# A nanobody against a Flavobacterium PepSY-like protein

The starting design is a nanobody set against a helix, a strand and nearby loops of its target, a PepSY-like beta-lactamase-inhibitor protein from Flavobacterium.

Target: MKNFLFSIFIVVSFSSYSSATVNDIKLFYLFQEVLFKKIEANQIPSQVLKKASARYSGYSLNEVFVNENNEYKLVLKKNDKIINVYYKDTGGFIKEEAK

Starting binder: DVQLVESGGGLVQPGGSLRLSCAASGRTSLIVYMGWFRQAPGKEREFVVAILLVGGSDDAVSLEGRFTISRDNAKNTVYLQINSLRPEDTAVYYCASTKWFAGHRFNSPNPEIYWGQGTLVTVSS

Modelled complex:
């Protein structure tokens, strides 16, 4: 009886290590929840571009993205400085972060 | 990367009107402004008019009311209408485009400003 239970525990332990692929799939799904899709500048809502261009005068638009929550991520560059700025589709500022 | 082709320049009488066009091609996906500058002989290039390429055309900024800009986004084309032409409007007119949040500061040395070849407007009596 003791040796039989020990063998079952080892098999369960191997199955647990094989679950590393399941954790990778879970991280993949979490990444998808924040997925930004690249778009063109002519797809930016006018209020977003007006507010961003006024607030970040002297920056260049390097990339722009939108997510399923209609939040816009603008990648802006000035000299060697690169920042990400986030706006709601209504032009509400969300945040700025260094890149 | 961005190519600008201007047309519509020529000889015109004082009080006349002229419409210039500028078609953008190439990597146009990040253009946020298009506009017009002019340079008379012996003078510095000066800003005439520019427009944001998103939202309404009411976002144009102009040197003065005789200069009107409009756009055709389907063709990546902007137009400059010049009314009540005067001899001092004689200049080479340049189209410009940029992804730079420059407003009226297109005259800065920024490598992300693309220029057309220019089109000559001559106003003579």
């Amino acid at each position: 009886m003791k040796n039989f239970l020990f063998s079952i525990f080892i098999v369960v332990s191997f199955s647990s290590y094989s679950s590393a692929t399941v954790n990778d799939i879970k991280l993949f799904y979490l990444f998808q929840e924040v997925l930004f899709k690249k778009i063109e500048a002519n797809q930016i809502p006018s209020q977003v571009l007006k507010k961003a261009s006024a607030r970040y005068s002297g920056y260049s638009l390097n990339e722009v993205f939108v997510n399923e929550n209609n939040e816009y991520k603008l990648v802006l560059k000035k000299n060697d400085k690169i920042i990400n700025v986030y706006y709601k589709d209504t032009g509400g500022f969300i945040k700025e972060e260094a890149k | 990367d961005v190519q600008l082709v201007e047309s519509g320049g020529g000889l015109v009488q004082p009080g006349g009107s002229l419409r210039l066009s500028c078609a953008a091609s190439g990597r146009t996906s990040l253009i946020v402004y298009m506009g017009w500058f002019r340079q008379a002989p012996g003078k510095e290039r000066e800003f005439v008019v520019a427009i944001l390429l998103v939202g309404g055309s009411d976002d144009a900024v102009s040197l003065e009311g005789r200069f009107t800009i409009s756009r055709d986004n389907a063709k990546n084309t902007v137009y400059l209408q010049i009314n009540s032409l005067r001899p001092e409007d004689t200049a080479v007119y340049y189209c410009a485009s940029t992804k730079w949040f420059a407003g009226h500061r297109f005259n800065s040395p920024n490598p992300e400003i693309y220029w057309g070849q220019g089109t000559l407007v001559t106003v003579s009596s």

Numbering runs sequentially along each chain, not by an antibody scheme. All structures and changes in binding here are computed, not measured.

The binder's CDR1 meets target Glu40, Ala41, Leu49, Leu61 and Asn62. CDR2 lies along the helix, where binder Asp59 forms a salt bridge with target Lys50. CDR3 hydrogen-bonds to the target's Gly58 to Leu61 stretch and sets Phe101 between helix and strands. Each mutant is made from the running best, initially this design.

## Loop contacts around the helix and strand

Mutant 1 changes valine 32 to methionine and asparagine 110 to glutamine. Val32 rests on target Leu49 and Leu61; Asn110 has no steady partner. Is binding weaker or stronger?

Prediction: Much weaker, with no reliable pose. The longer methionine may crowd the leucines, but neither substitution is tested alone.

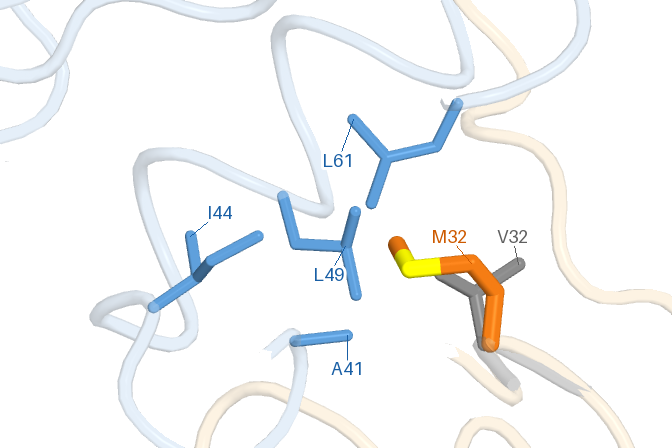
Valine 32 to methionine, overlaid on the earlier pose near target Leu49 and Leu61, with the old side chain gray, the new orange and target residues blue. These views use one predicted model apiece and draw its polar contacts as dashes; the discussion ignores those that don't recur across predictions.

Mutant 2 changes tryptophan 100 to leucine. Trp100 lies against target Gly58 and hydrogen-bonds to its backbone. How does the mutant compare with the running best?

Prediction: It binds more tightly and becomes the running best. Leu100 still covers Gly58, without the hydrogen bond, while binder Phe101 trades packing on target Tyr59 for Leu74. A smaller neighbor may let Phe101 settle differently.

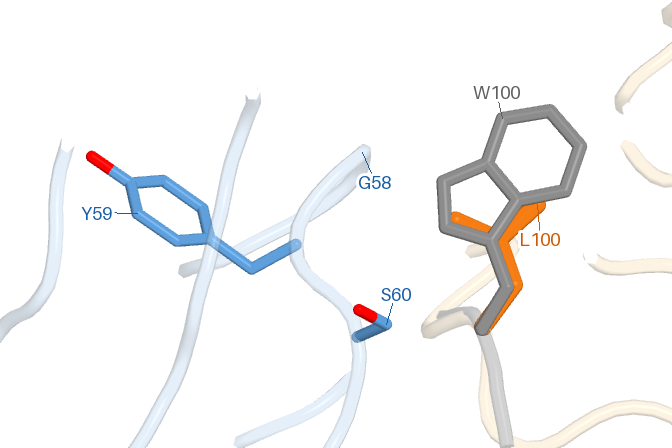
Tryptophan 100 to leucine, beside target Gly58, Tyr59 and Ser60.

Mutant 3 changes valine 54 to leucine. Val54 touches target Asn42, Ser46 and Leu49. Is this a gain or a loss?

Prediction: Seemingly a large loss, and the binder's placement becomes uncertain. Leucine reaches farther than valine, perhaps too far for this spot at the start of the helix.

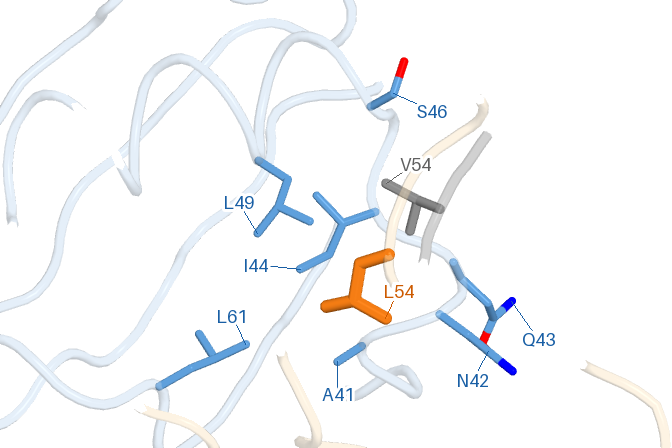
Valine 54 to leucine, near target Asn42, Ser46 and Leu49.

Mutant 4 changes leucine 30 to glycine. Leu30 leans on target Leu61 and Asn62. Is the mutant a stronger binder?

Prediction: No, far weaker, and no convincing complex emerges. Glycine removes the nonpolar side chain that covers the strand and probably loosens CDR1 too.

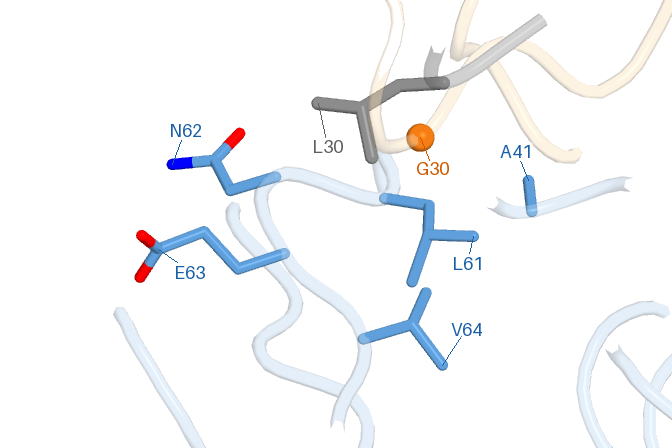
Leucine 30 to glycine, near target Leu61 and Asn62.

Mutant 5 combines leucine 30 to glycine with lysine 99 to asparagine. Leu30 contacts target Leu61 and Asn62; Lys99 lies along target Ser60 and Leu61, bonding backbone to backbone with the latter. Weaker or stronger?

Prediction: Much weaker, without a dependable pose. Gly30 alone does as much, so this says little about Asn99.

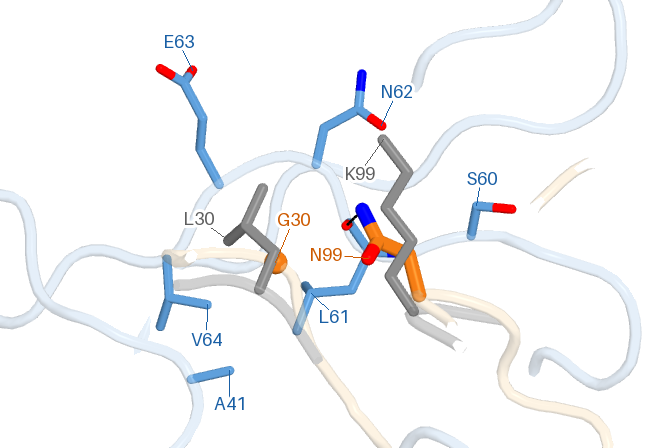
Lysine 99 to asparagine and leucine 30 to glycine, along target Ser60, Leu61 and Asn62.

Mutant 6 changes glycine 103 to arginine. Gly103 only grazes target Ser53 and Ser57. How does binding compare?

Prediction: It is about the same, and the running best stands. Arg103 merely brushes Ser57. This peripheral position seems to have room for a long, charged side chain but no useful partner for it.

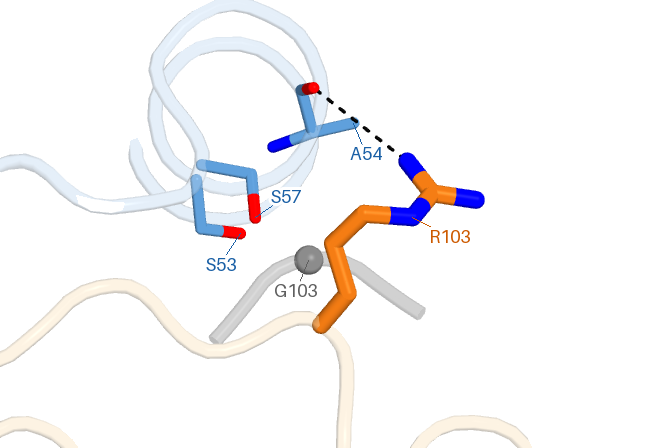
Glycine 103 to arginine, near target Ser53 and Ser57.

Mutant 7 changes valine 54 to isoleucine, at the contact with target Asn42, Ser46 and Leu49. Gain or loss?

Prediction: Seemingly a loss. Ile54 keeps Asn42 and Ser46 but loses Leu49. Even with valine's branching preserved, an extra carbon appears to spoil the fit.

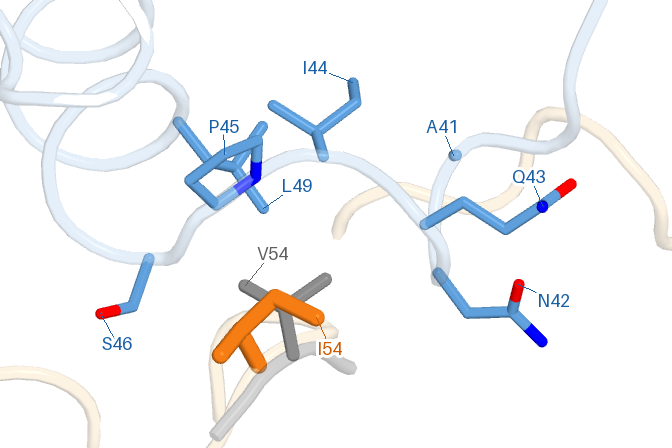
Valine 54 to isoleucine, near target Asn42, Ser46 and Leu49.

Mutant 8 changes lysine 99 to phenylalanine. Lys99 runs beside target Ser60 and Leu61, with a backbone hydrogen bond to Leu61. Does the mutant beat the running best?

Prediction: No, it is weaker. The backbone bond survives, but the packing at this position goes. Binder Leu30 gains target Glu63, while binder Leu52 loses target Lys50. A rigid ring may follow the strand less well than a flexible chain, shifting the binder.

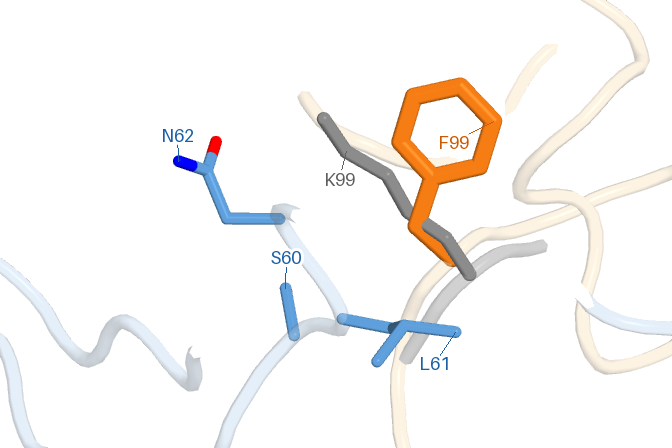
Lysine 99 to phenylalanine, beside target Ser60, Leu61 and Asn62.

## CDR3 and the cleft beside the helix

Mutant 9 changes serine 29 to tyrosine and phenylalanine 101 to tryptophan. Ser29 touches target Glu40 and bonds through its backbone to Ala41. Phe101 sits among target Leu49, Ala52, Ser53, Tyr56, Leu61, Leu74 and Leu76, with backbone bonds to Gly58 and Tyr59. Weaker or stronger?

Prediction: Much weaker, and the complex cannot be placed with confidence. Both substitutions add bulk, so either could be responsible.

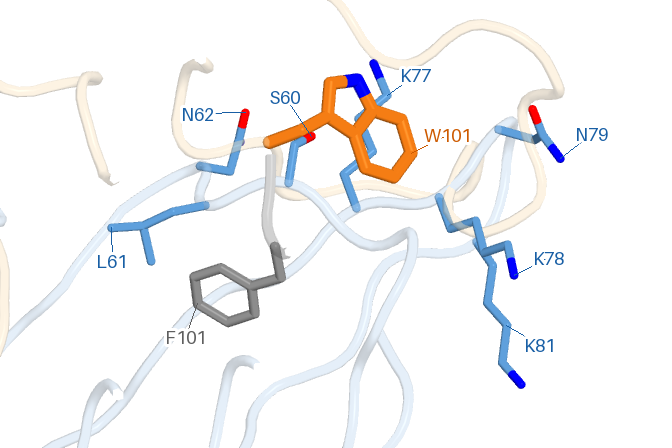
Phenylalanine 101 to tryptophan, overlaid on the earlier pose near target Ser60, Leu61 and Lys77.

Mutant 10 changes leucine 100 to glutamate. Leu100 rests on target Gly58. How does this mutant bind?

Prediction: Far more weakly, with its pose left in doubt. A carboxylate is costly to strip of water, and the loop around Gly58 probably offers no positive charge in return.

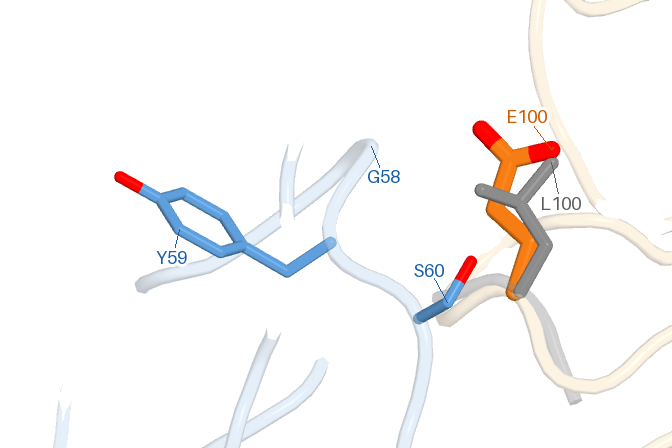
Leucine 100 to glutamate, beside target Gly58, Tyr59 and Ser60.

Mutant 11 changes phenylalanine 101 to tyrosine, in the cleft lined by target Leu49, Ala52, Tyr56 and Leu76. Is it a gain or a loss?

Prediction: Seemingly a heavy loss, leaving no trustworthy pose. The only addition is a hydroxyl, which likely finds neither space nor a bonding partner in these largely nonpolar surroundings.

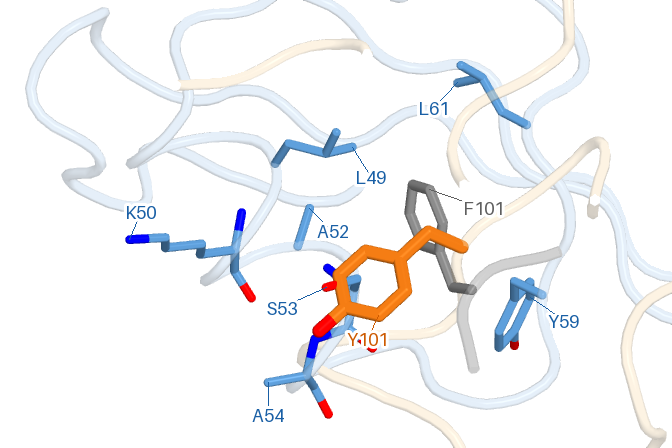
Phenylalanine 101 to tyrosine, overlaid on the earlier pose near target Leu49, Ala52 and Leu61.

Mutant 12 changes only phenylalanine 101 to tryptophan, replacing the ring held between the target's helix and its Leu61, Leu74 and Leu76. Is it stronger than the running best?

Prediction: No, far weaker, again without a settled pose. The double ring is probably too large. This substitution suffices to explain mutant 9, leaving the effect of Tyr29 unknown.

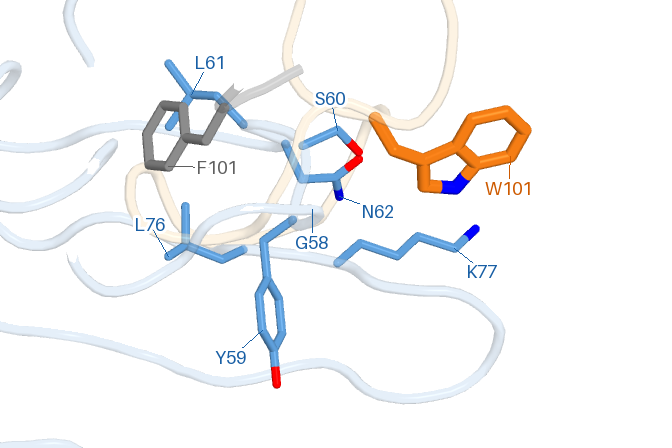
Phenylalanine 101 to tryptophan, overlaid on the earlier pose near target Tyr59, Leu61 and Leu76.

## CDR2 at the helix, with partners in the other loops

Mutant 13 changes leucine 53 to threonine and lysine 99 to valine. Binder Leu53 scarcely reaches target Asn42; Lys99 contacts target Ser60 and pairs with the Leu61 backbone. Weaker or stronger?

Prediction: Much weaker, with no credible placement. Valine may be too short to replace lysine along the strand, or threonine may reshape CDR2; the two effects cannot be separated.

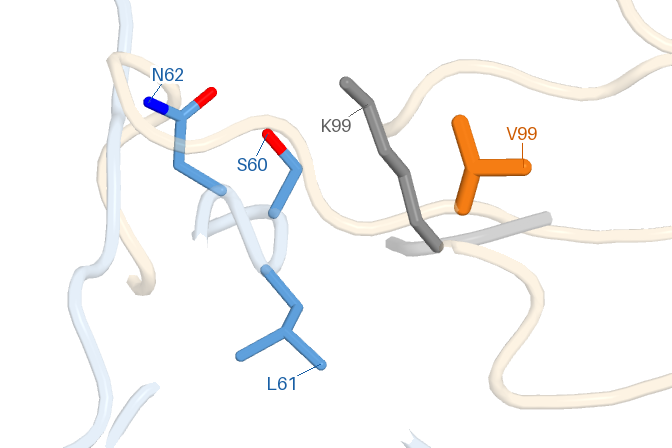
Lysine 99 to valine, overlaid on the earlier pose beside target Ser60, Leu61 and Asn62.

Mutant 14 changes valine 54 to serine and alanine 102 to serine. Val54 meets target Asn42, Ser46 and Leu49, while Ala102 lightly touches target Ser57. How does binding compare?

Prediction: It is tighter, and both serines enter the running best. Ser54 keeps Ser46 and Leu49, and binder Gly55 gains a backbone hydrogen bond with Asn42. Ser102 hydrogen-bonds to the backbone of target Ser53. A smaller residue at 54 may let CDR2 approach more closely, but either substitution could supply the gain.

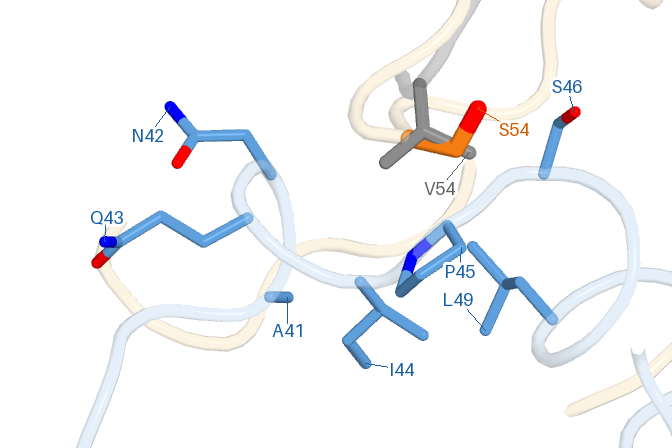
Valine 54 to serine, near target Asn42, Ser46 and Leu49.

Mutant 15 changes leucine 30 to glycine and serine 54 to leucine. Leu30 covers target Leu61 and Asn62; Ser54 touches target Ser46 and Leu49. Gain or loss?

Prediction: Seemingly a large loss, with no well-defined complex. Each incoming residue has already been damaging alone, and adding bulk at one site apparently cannot repay removing it at another.

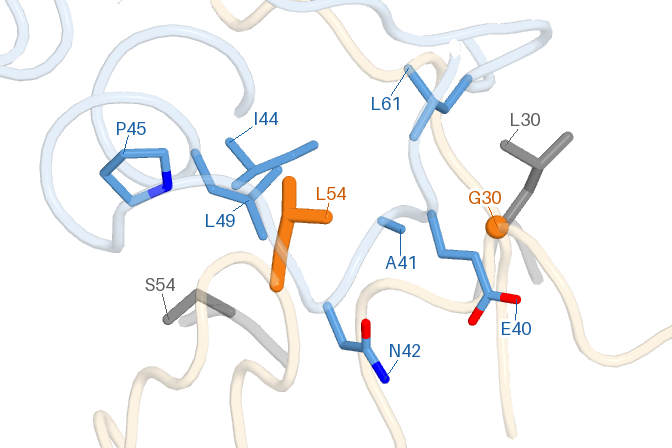
Serine 54 to leucine and leucine 30 to glycine, overlaid on the earlier pose near target Asn42, Leu49 and Leu61.

Mutant 16 changes only serine 54 to leucine, opposite target Ser46 and Leu49. Is it a stronger binder?

Prediction: No, far weaker, and the pose is unreliable. Leucine does poorly whether it replaces valine or serine, which supports a size limit here.

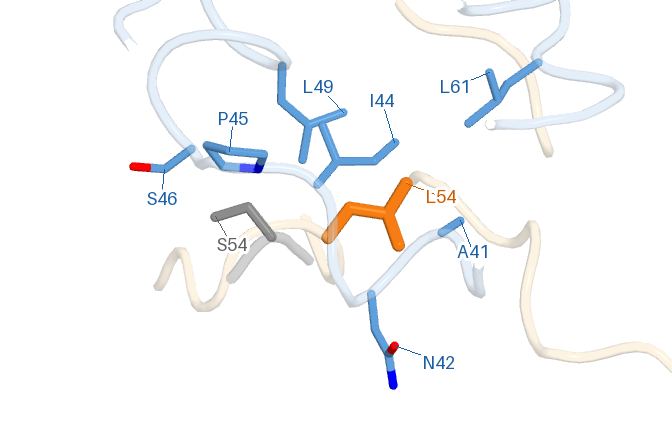
Serine 54 to leucine, near target Asn42, Ser46 and Leu49.

Mutant 17 pairs serine 54 to leucine with lysine 99 to asparagine. Ser54 contacts target Ser46 and Leu49; Lys99 both touches target Leu61 and bonds to its backbone. Weaker or stronger?

Prediction: Much weaker, though a pose does emerge. Leu54 reaches target Ala41, Asn42, Ile44 and Leu49, but binder Gly55 loses its backbone bonds to Asn42 and Ile44. Asn99 keeps only the backbone bond. Leucine may prop CDR2 away from the target loop, so wider side-chain contact need not mean a better fit.

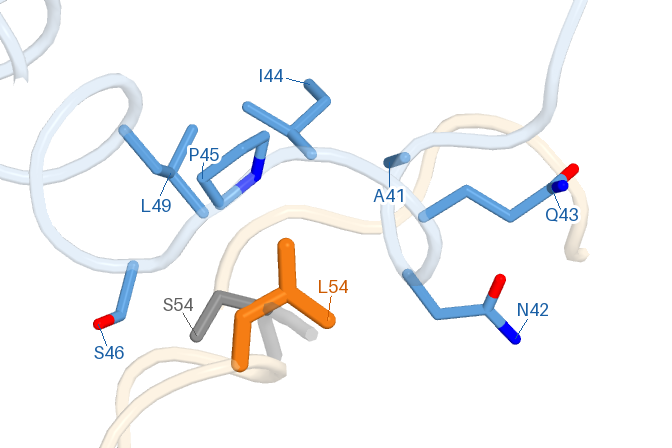
Serine 54 to leucine, near target Ala41, Asn42, Ile44 and Leu49.

## CDR3 at the strand edge and cleft

Mutant 18 changes leucine 100 to threonine. Leu100 lies against target Gly58. How does the mutant compare with the running best?

Prediction: It binds more tightly and takes over as the running best. Thr100 keeps Gly58 and adds a hydrogen bond to target Ser60. Binder Val32 loses its packing on target Leu49, as do Lys99 and Phe101 on target Leu61. The new bond, made without burying a charge, plausibly outweighs these losses.

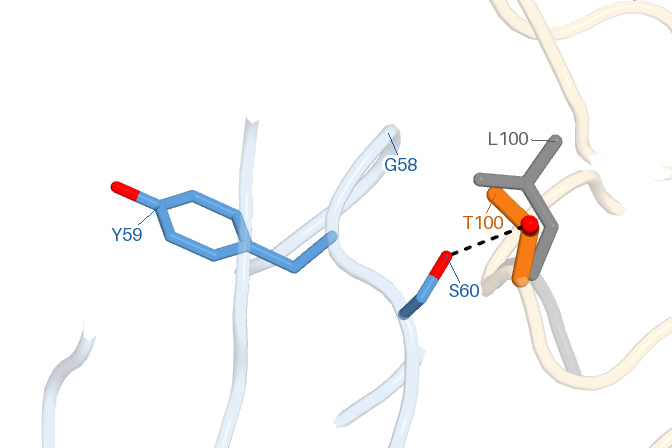
Leucine 100 to threonine, beside target Gly58, Tyr59 and Ser60.

Mutant 19 changes phenylalanine 101 to valine. Phe101 now contacts target Leu49, Ala52, Ser53, Tyr56 and Leu76, and bonds through its backbone to Gly58 and Tyr59. Gain or loss?

Prediction: Seemingly a large loss, with no secure pose. Valine is nonpolar but probably too short to fill the cleft. Together with tyrosine and tryptophan, it suggests a site closely matched to phenylalanine.

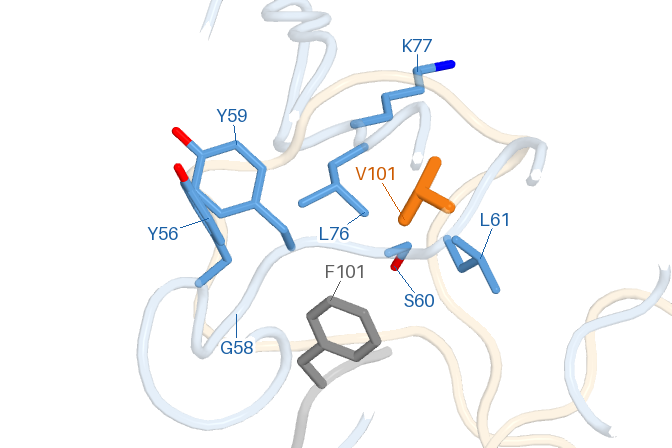
Phenylalanine 101 to valine, overlaid on the earlier pose near target Tyr56, Leu61 and Leu76.

## What the target wants

The best design overall is mutant 18, carrying Ser54, Thr100 and Ser102. It is predicted to bind far better than the start, with a confidently modelled interface.

Final binder: DVQLVESGGGLVQPGGSLRLSCAASGRTSLIVYMGWFRQAPGKEREFVVAILLSGGSDDAVSLEGRFTISRDNAKNTVYLQINSLRPEDTAVYYCASTKTFSGHRFNSPNPEIYWGQGTLVTVSS

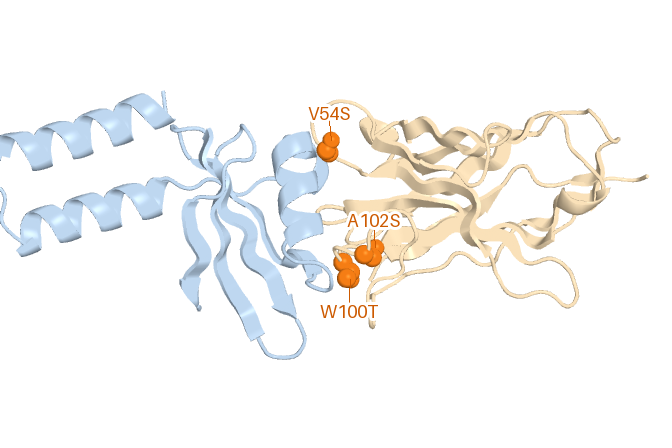
The final complex, with the target pale blue, the binder pale orange and side chains that differ from the start as orange spheres.

The predictions favor phenylalanine at binder position 101, filling the cleft between the target's helix and Leu76. Beside it, they favor a small, uncharged hydrogen-bonding residue, Thr100, reaching target Ser60. Lys99 is best retained, its backbone paired with target Leu61, as is the nonpolar Leu30 over target Leu61, Asn62 and Glu63.

In CDR2 they favor a small residue at 54, with Gly55 bonded to the backbone of target Asn42 and Ile44. Ser54 and Ser102 are supported only as a pair, and the Ser102 hydrogen bond is not among the final model's steady contacts. Position 103 tolerates arginine without benefit.

The predictions argue against anything larger than valine at 54, glycine at 30, phenylalanine at 99, glutamate at 100, and tyrosine, tryptophan or valine at 101. Overall they favor one well-fitted aromatic anchor, with compact neighbors that leave the loops free to hydrogen-bond to the target.